The target is a helix-hairpin-helix DNA-binding motif class 1 domain-containing protein from unclassified Acidobacteriota.

Target sequence: MRVTAIVLLIINLNTASVQQLQSLPGIGPALARRIVDFREKNHGFKRVEELLAVPGISEKRWRAIRDKVEVTPVGGNQAGVSGPHSPPRLLCELCEEGNITE

Starting antibody Fv, with each chain numbered sequentially: VH: EVQLQESGPGLVQPSQSLSITCTVSGFSISDYFIHWVRQSPGKGLEWLGVIYMFGVTKYNAAFISRLSISKDNSKSQVFFKMNSLQTNDTAIYFCVRVDIGDPHLDYWGQGTLVTVSA VL: DVLMTQTPLSLPVSLGDQASISCRSSQTLVDSDGEADLEWYLQKPGQSPKLLIYKSSNRASGVPDRFSGSGSGTDFTLKISRVEAADLGVYYCFQGLARPPTFGGGTKLEIK

Predicted starting complex, target first:
Amino acid sequence: MRVTAIVLLIINLNTASVQQLQSLPGIGPALARRIVDFREKNHGFKRVEELLAVPGISEKRWRAIRDKVEVTPVGGNQAGVSGPHSPPRLLCELCEEGNITE
Amino acid sequence: EVQLQESGPGLVQPSQSLSITCTVSGFSISDYFIHWVRQSPGKGLEWLGVIYMFGVTKYNAAFISRLSISKDNSKSQVFFKMNSLQTNDTAIYFCVRVDIGDPHLDYWGQGTLVTVSA
Amino acid sequence: DVLMTQTPLSLPVSLGDQASISCRSSQTLVDSDGEADLEWYLQKPGQSPKLLIYKSSNRASGVPDRFSGSGSGTDFTLKISRVEAADLGVYYCFQGLARPPTFGGGTKLEIK
Repeated sequence: MRVTAIVLLIINLNTASVQQLQSLPGIGPALARRIVDFREKNHGFKRVEELLAVPGISEKRWRAIRDKVEVTPVGGNQAGVSGPHSPPRLLCELCEEGNITE
Repeated sequence: EVQLQESGPGLVQPSQSLSITCTVSGFSISDYFIHWVRQSPGKGLEWLGVIYMFGVTKYNAAFISRLSISKDNSKSQVFFKMNSLQTNDTAIYFCVRVDIGDPHLDYWGQGTLVTVSA
Repeated sequence: DVLMTQTPLSLPVSLGDQASISCRSSQTLVDSDGEADLEWYLQKPGQSPKLLIYKSSNRASGVPDRFSGSGSGTDFTLKISRVEAADLGVYYCFQGLARPPTFGGGTKLEIK
């Protein structure tokens, strides 16, 4: 388990609150709400790149946050619950793009 | 070697539509962002829009009502269309490659001059 | 839109001179990482723009060290310590942090 009581190193785009999203570089209240609005309208994020579709997210801002976020499957067992038992998915989320294109 | 080449009509009459094709070689457009920028005497360099590798587009708000960008990955082509041209749309139009990991305007096409004249 | 104002519009120099070009943005370009996200491009006659400087002060690959960038928040400077013929053209500052991306009006570096 890569999650400890003192550190959530990576923010899950599909479960993070507006407040948690604001911890990301360059993400204020307005952008955080747009991220949440996007995930509700589109039934979650499937890839980190989908942040680029969110109004106001520039490529430079996306570049700054891409390694600080993760995506779990929409409706995963623990994806919708904010709690100390979140699944440890850090490294697998970072390598999914290469696998998916194959 | 990375190359981008714009192909456009040259001369367009007012109120007509502009279509430009950007043909690329040396890389796959499925792996990069493709931006459109124009250069005119009146406004200098202006960013127009972008198409991402997964097909989503974003446009400059000043152009969003009349601009569309699309692509065909298998043909290595990006398509730019702008409706309702006016004389102040006379410009050199560029397609530009941007790396997702290092998002700078790093490779530009040579540009195609579009003149809007009655 | 973020307004990018460059001065001077034209900068005549002799070869070997130092040149200094200013760019001012209408809002801060400092990103959340504390670095200013300002870029400089050179467009030589008949060519497309090419990246010189990114993140205010970092030289792009292959750019000679006589080019240096500096700046704070909204005020940025590009310096060329010894102008060569290959440096002539129009210099543009650019921001891509805020939407839409915007360019300065350009500064033409030319022989007096």

All structures and outcomes here are computed predictions, and none has been confirmed by experiment.

## Candidate 1

Problem: Does heavy P103I disrupt the binder's association with the target?

Solution: No, association is predicted to improve. In CDR-H3, proline rests against target E59, K60 and R63. Isoleucine keeps those contacts, reaches W62 and forms a backbone hydrogen bond to K60. The gain probably comes from a larger hydrophobic side chain and a backbone NH, which proline lacks. This becomes the best design so far.

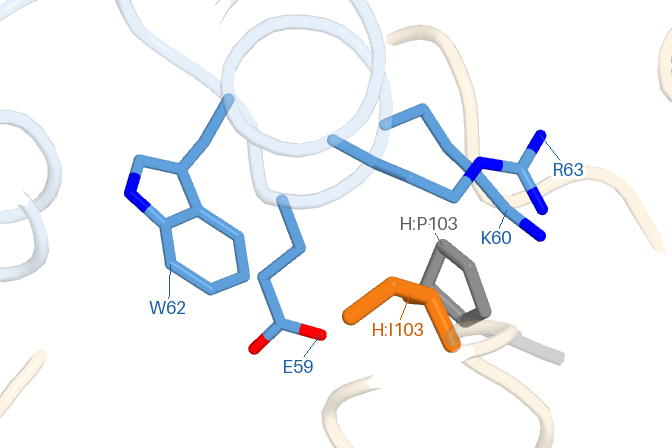
Heavy P103I beside target E59, K60, W62 and R63, with the old side chain gray, the new one orange and target residues blue. These views use one predicted model apiece and draw its polar contacts as dashes; a bond that most other predictions lack is treated as absent in the text.

## Candidate 2

Problem: Does the light S32D+G96Y variant hold on to the target more tightly?

Solution: Seemingly not; its predicted grip loosens. In CDR-L1, S32 touches target P25 and hydrogen-bonds to R61, while aspartate forms a salt bridge with R61. In CDR-L3, G96 grazes target S58 and K60, but tyrosine finds no lasting partner. The binder repositions, and although light D31 now pairs with target K60, light E39 and heavy I103 lose their hold on it. That trade may be the cost. Both changes are dropped.

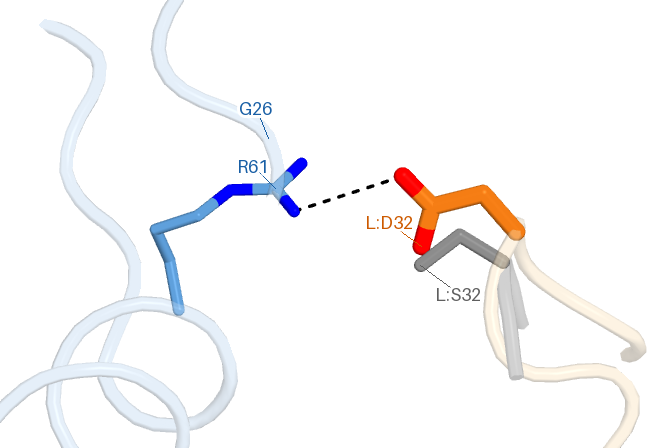
Light S32D near target G26 and R61, with the old binder laid onto the new pose.

## Candidate 3

Problem: In the computational model, does heavy F54E + light R99K tighten or loosen the complex?

Solution: It loosens the modelled complex. Heavy F54, in CDR-H2, lies against target E49, E50 and L52. Glutamate gains a salt bridge to R47 but brings negative charge close to E49, which may offset it. Light K99 keeps arginine's hydrogen bond to the target I57 backbone. The binder also moves, separating heavy V56 from target A53. Neither change stays.

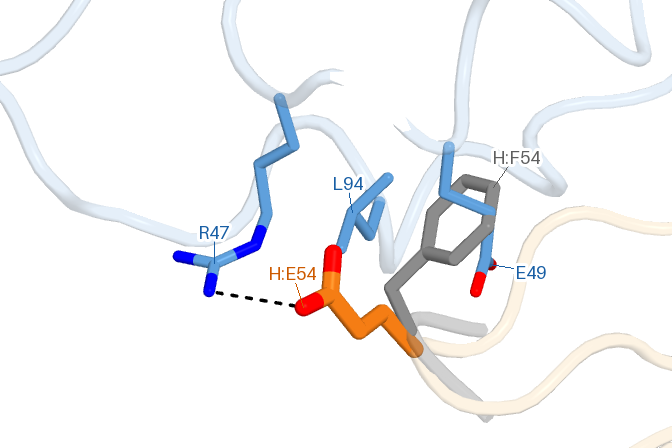
Heavy F54E with target R47, E49 and L94, the old binder laid onto the new pose.

## Candidate 4

Problem: Would heavy F54S hurt how this binder sticks to the target?

Solution: Yes, it's predicted to hurt badly. The model can no longer place the binder reliably, so there are no new contacts to interpret. Serine is probably too small to replace the ring's broad contact with target E49, E50 and L52. Phenylalanine stays.

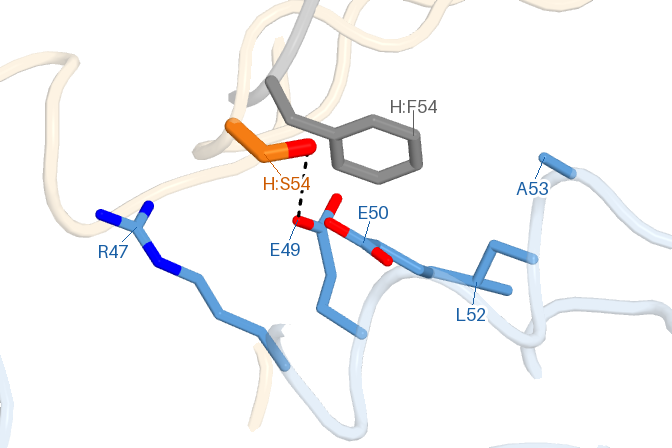
Heavy F54S with target R47, E49, E50, L52 and A53.

## Candidate 5

Problem: Give a verdict on light A98E: tighter, looser, or same binding?

Solution: Tighter, by prediction. This CDR-L3 alanine has no consistent contact with the target. Glutamate is longer and negatively charged, and it forms a salt bridge with R61 on a target helix. That likely explains the gain, since an idle position goes to work without displacing anything. The change joins heavy P103I in the best design so far.

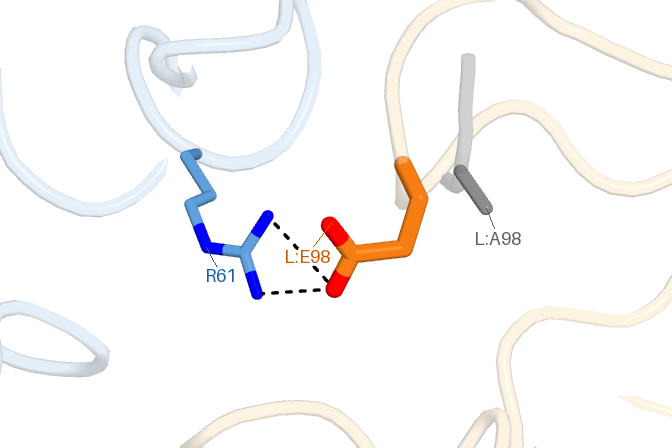
Light A98E beside target R61.

## Candidate 6

Problem: Does light L97A disrupt the binder's association with the target?

Solution: Yes, association is predicted to be severely disrupted. Light L97 hydrogen-bonds through its backbone to target S58, whereas alanine only brushes K60. The salt bridges from light D37 to target K60 and from light E98 to target R61 also disappear. Alanine has the same backbone, so leucine's bulk may be what holds CDR-L3 in position. Leucine stays.

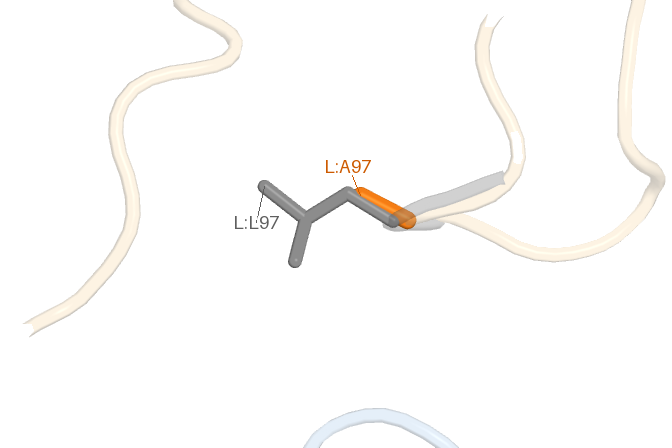
Light L97A, with the old binder laid onto the new pose and no target residue close enough to be drawn.

## Candidate 7

Problem: Does the heavy F33Y+Y52I variant hold on to the target more tightly?

Solution: Seemingly not; its predicted grip loosens sharply. Heavy F33, in CDR-H1, sits against target L52, E59 and W62. Heavy Y52, in CDR-H2, also covers L52 and hydrogen-bonds to E59. The variant has no trustworthy placement. Adding a hydroxyl at 33 might crowd the patch, and isoleucine at 52 cannot make tyrosine's hydrogen bond, but these effects can't be separated. Both changes are discarded.

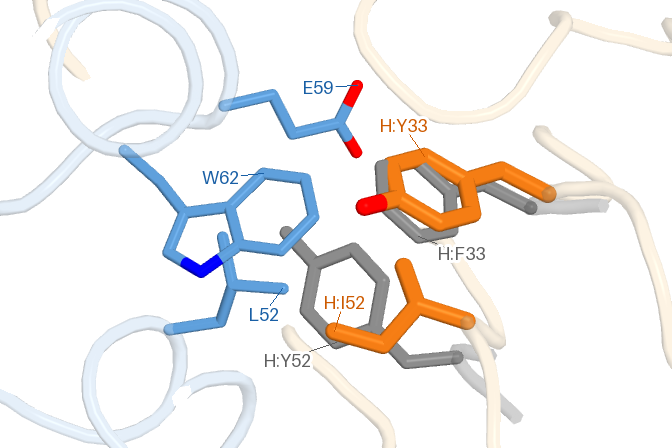
Heavy F33Y+Y52I with target L52, E59 and W62, the variant laid onto the earlier design's pose.

## Candidate 8

Problem: In the computational model, does heavy F33N + light S32I tighten or loosen the complex?

Solution: It greatly loosens the modelled complex, leaving the binder's position uncertain. Small, polar asparagine seems a poor substitute for the ring that covers target L52 and W62. Isoleucine, replacing the serine beside target P25, could share the blame. The best design so far is unchanged.

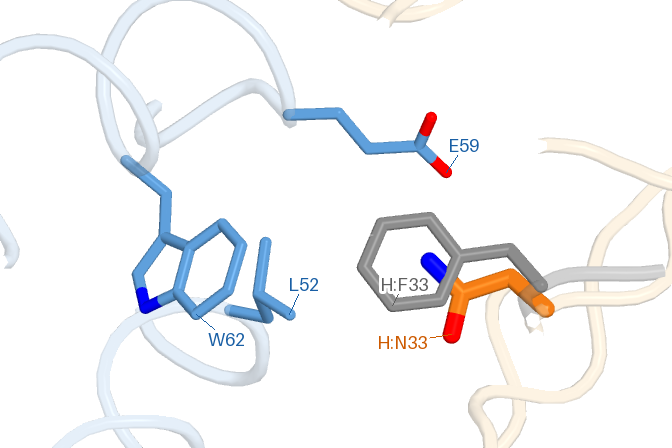
Heavy F33N with target L52, E59 and W62, the variant laid onto the earlier design's pose.

## Candidate 9

Problem: Would heavy M53T+V56L hurt how this binder sticks to the target?

Solution: No, it should help, according to the model. Both positions are in CDR-H2. Methionine hardly reaches target E49, while threonine hydrogen-bonds to it through side chain and backbone. Valine touches target A53, and the longer leucine extends to L52 as well. A polar partner for the acid and more cover for the hydrophobic patch could each contribute. Both changes carry forward.

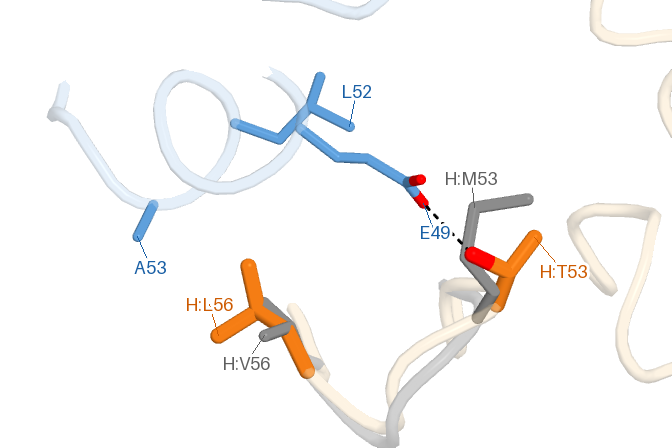
Heavy M53T+V56L beside target E49, L52 and A53.

## Candidate 10

Problem: Give a verdict on light S32F: tighter, looser, or same binding?

Solution: About the same, as modelled. Serine touches target P25, and phenylalanine spreads across P25, G26 and R61. The added contact brings no clear benefit, perhaps because this edge of the interface contributes little. Serine stays.

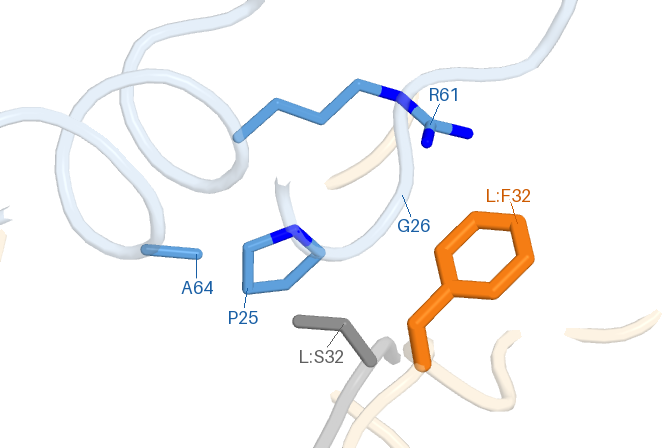
Light S32F with target P25, G26, R61 and A64.

## Candidate 11

Problem: Does light S32N+G96S disrupt the binder's association with the target?

Solution: Yes, association is predicted to weaken. Asparagine touches target P25 just as serine does. At light 96, serine turns glycine's glancing contact into a hydrogen bond with target K60. However, heavy T53 loses a hydrogen bond to target E49, and heavy G101 loses one to R66. The local gain may come at the expense of the overall fit. Neither change is kept.

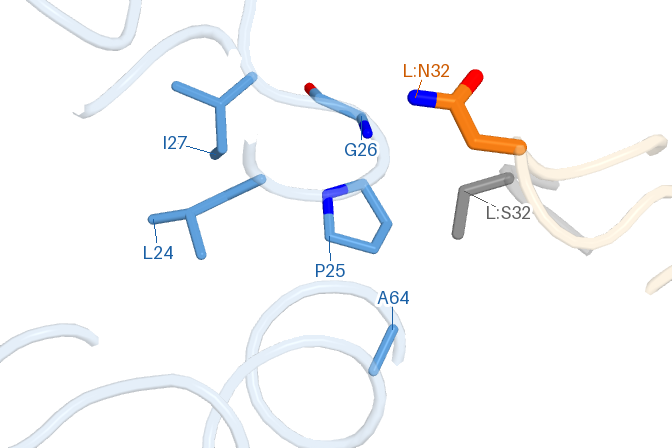
Light S32N with target L24, P25, G26, I27 and A64.

## Candidate 12

Problem: Does the heavy D102P + light S32E variant hold on to the target more tightly?

Solution: Seemingly not; its predicted grip is far looser. Heavy D102 makes a backbone hydrogen bond to target R63, while proline only skims R66 and D67. Light E32 trades serine's contact with target P25 for a hydrogen bond to the G26 backbone. Heavy Y52 also loses its bond to target E59. Rigid proline may distort CDR-H3, though it isn't tested alone. Both changes are dropped.

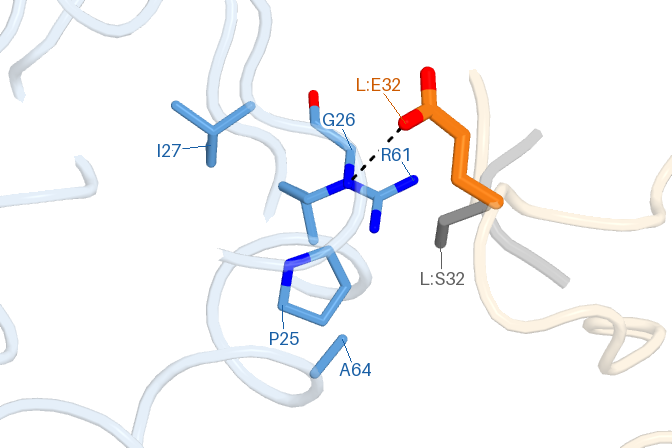
Light S32E with target P25, G26, I27, R61 and A64.

## Candidate 13

Problem: In the computational model, does light S32N+E98K tighten or loosen the complex?

Solution: It loosens the modelled complex. Asparagine again keeps the contact with target P25. Lysine gives up glutamate's salt bridge to target R61 and finds no replacement. Light D31 picks up R61, but light L97 loses touch with it. The charge reversal is the likelier cause, given the benefit of light A98E alone. Neither change stays.

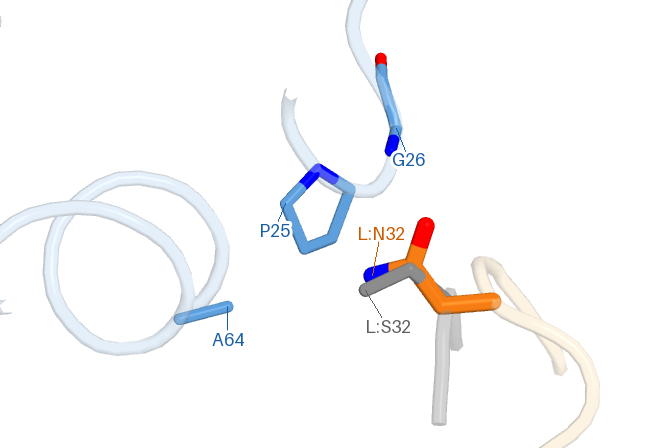
Light S32N with target P25, G26 and A64, the old binder laid onto the new pose.

## Candidate 14

Problem: Would heavy T53R+F54Y hurt how this binder sticks to the target?

Solution: No, it's actually expected to help. Arginine keeps the backbone hydrogen bond to target E49, lies along that residue and replaces threonine's side-chain bond with a salt bridge. Tyrosine retains phenylalanine's contact with target R47 and E49, though not E50. Pairing charges while keeping a ring is a plausible explanation, but the credit can't be divided. Both changes enter the best design so far.

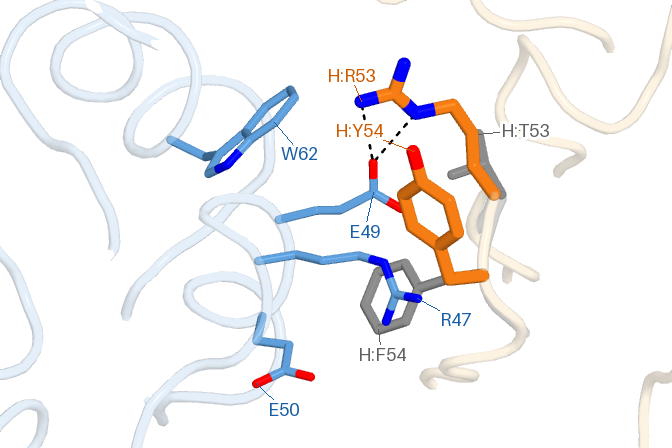
Heavy T53R+F54Y with target R47, E49, E50 and W62.

## Candidate 15

Problem: Give a verdict on light E39Q: tighter, looser, or same binding?

Solution: Much looser, in the prediction. Light E39 forms a salt bridge with target K60. Glutamine is nearly the same shape but neutral, and makes no sustained contact. Heavy F33 also loses target L52, and heavy I103 loses target E59. Such widespread loss suggests that this charge helps anchor the whole binder. Glutamate stays.

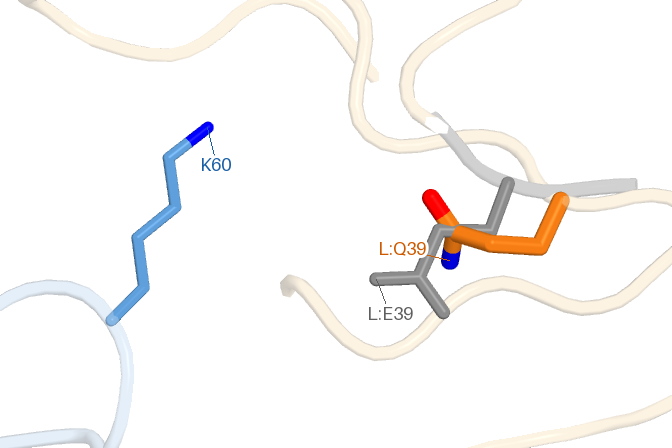
Light E39Q with target K60.

## Candidate 16

Problem: Does heavy Y54R+I103D disrupt the binder's association with the target?

Solution: Yes, the predicted disruption is large. Tyrosine lies against target R47 and E49, while arginine loses E49 and puts positive charge beside R47. Aspartate gains a salt bridge to target K60 but gives up isoleucine's contacts with E59 and W62 and its backbone bond to K60. Repulsion and lost hydrophobic contact may both outweigh the new bridge. Neither change is kept.

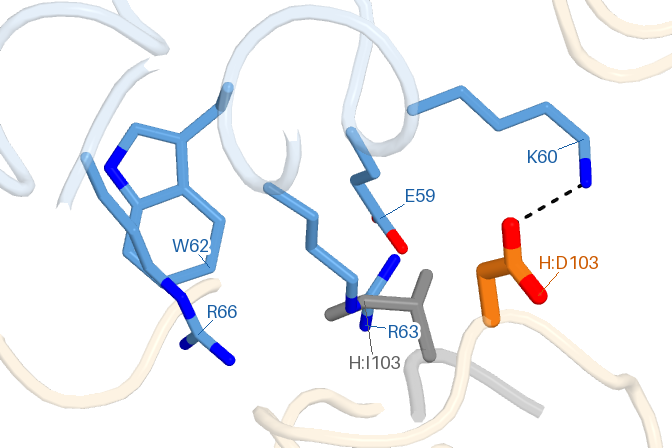
Heavy I103D with target E59, K60, W62, R63 and R66.

## What the predictions favor

Candidate 14 is the best overall, with a confidently modelled interface and far better predicted binding than the start. It carries heavy M53R+F54Y+V56L+P103I and light A98E.

Final sequence: VH: EVQLQESGPGLVQPSQSLSITCTVSGFSISDYFIHWVRQSPGKGLEWLGVIYRYGLTKYNAAFISRLSISKDNSKSQVFFKMNSLQTNDTAIYFCVRVDIGDIHLDYWGQGTLVTVSA VL: DVLMTQTPLSLPVSLGDQASISCRSSQTLVDSDGEADLEWYLQKPGQSPKLLIYKSSNRASGVPDRFSGSGSGTDFTLKISRVEAADLGVYYCFQGLERPPTFGGGTKLEIK

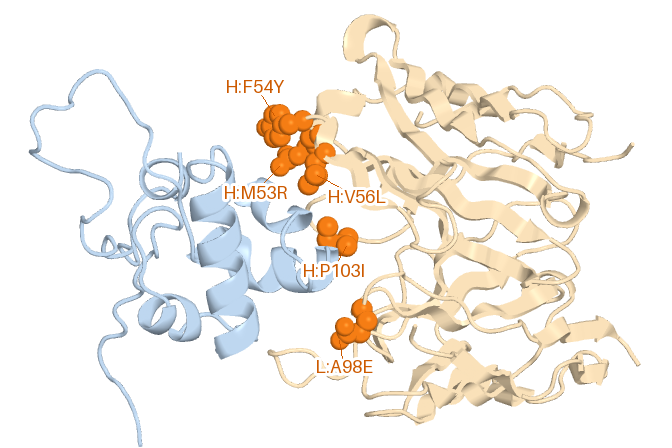
The final complex, with the target pale blue, the binder pale orange and side chains that differ from the start as orange spheres.

The predictions favor hydrophobic cover over target L52, A53 and W62, supplied by heavy F33, Y52, L56 and I103. Heavy H35 and Y52 add hydrogen bonds to target E59. Heavy 54 appears to need an aromatic ring against target R47 and E49.

Around that core, the model prefers complementary charges: light D37 and E39 for target K60, light E98 for target R61, and heavy R53 for target E49. Backbone hydrogen bonds complete the fit, from heavy I100, G101 and D102 to target R66 and R63, and from light L97 to target S58 and R61.

The clearest things to avoid are shrinking heavy 54 or light L97 and neutralizing light E39. Replacing heavy F33 or Y52, putting proline at heavy 102, charging heavy 54 or 103, enlarging light G96 and reversing the charge at light 98 also look risky, though each appears only alongside another change. No replacement at light S32 shows a benefit. Overall, the predictions favor new contacts that leave the existing ones in place.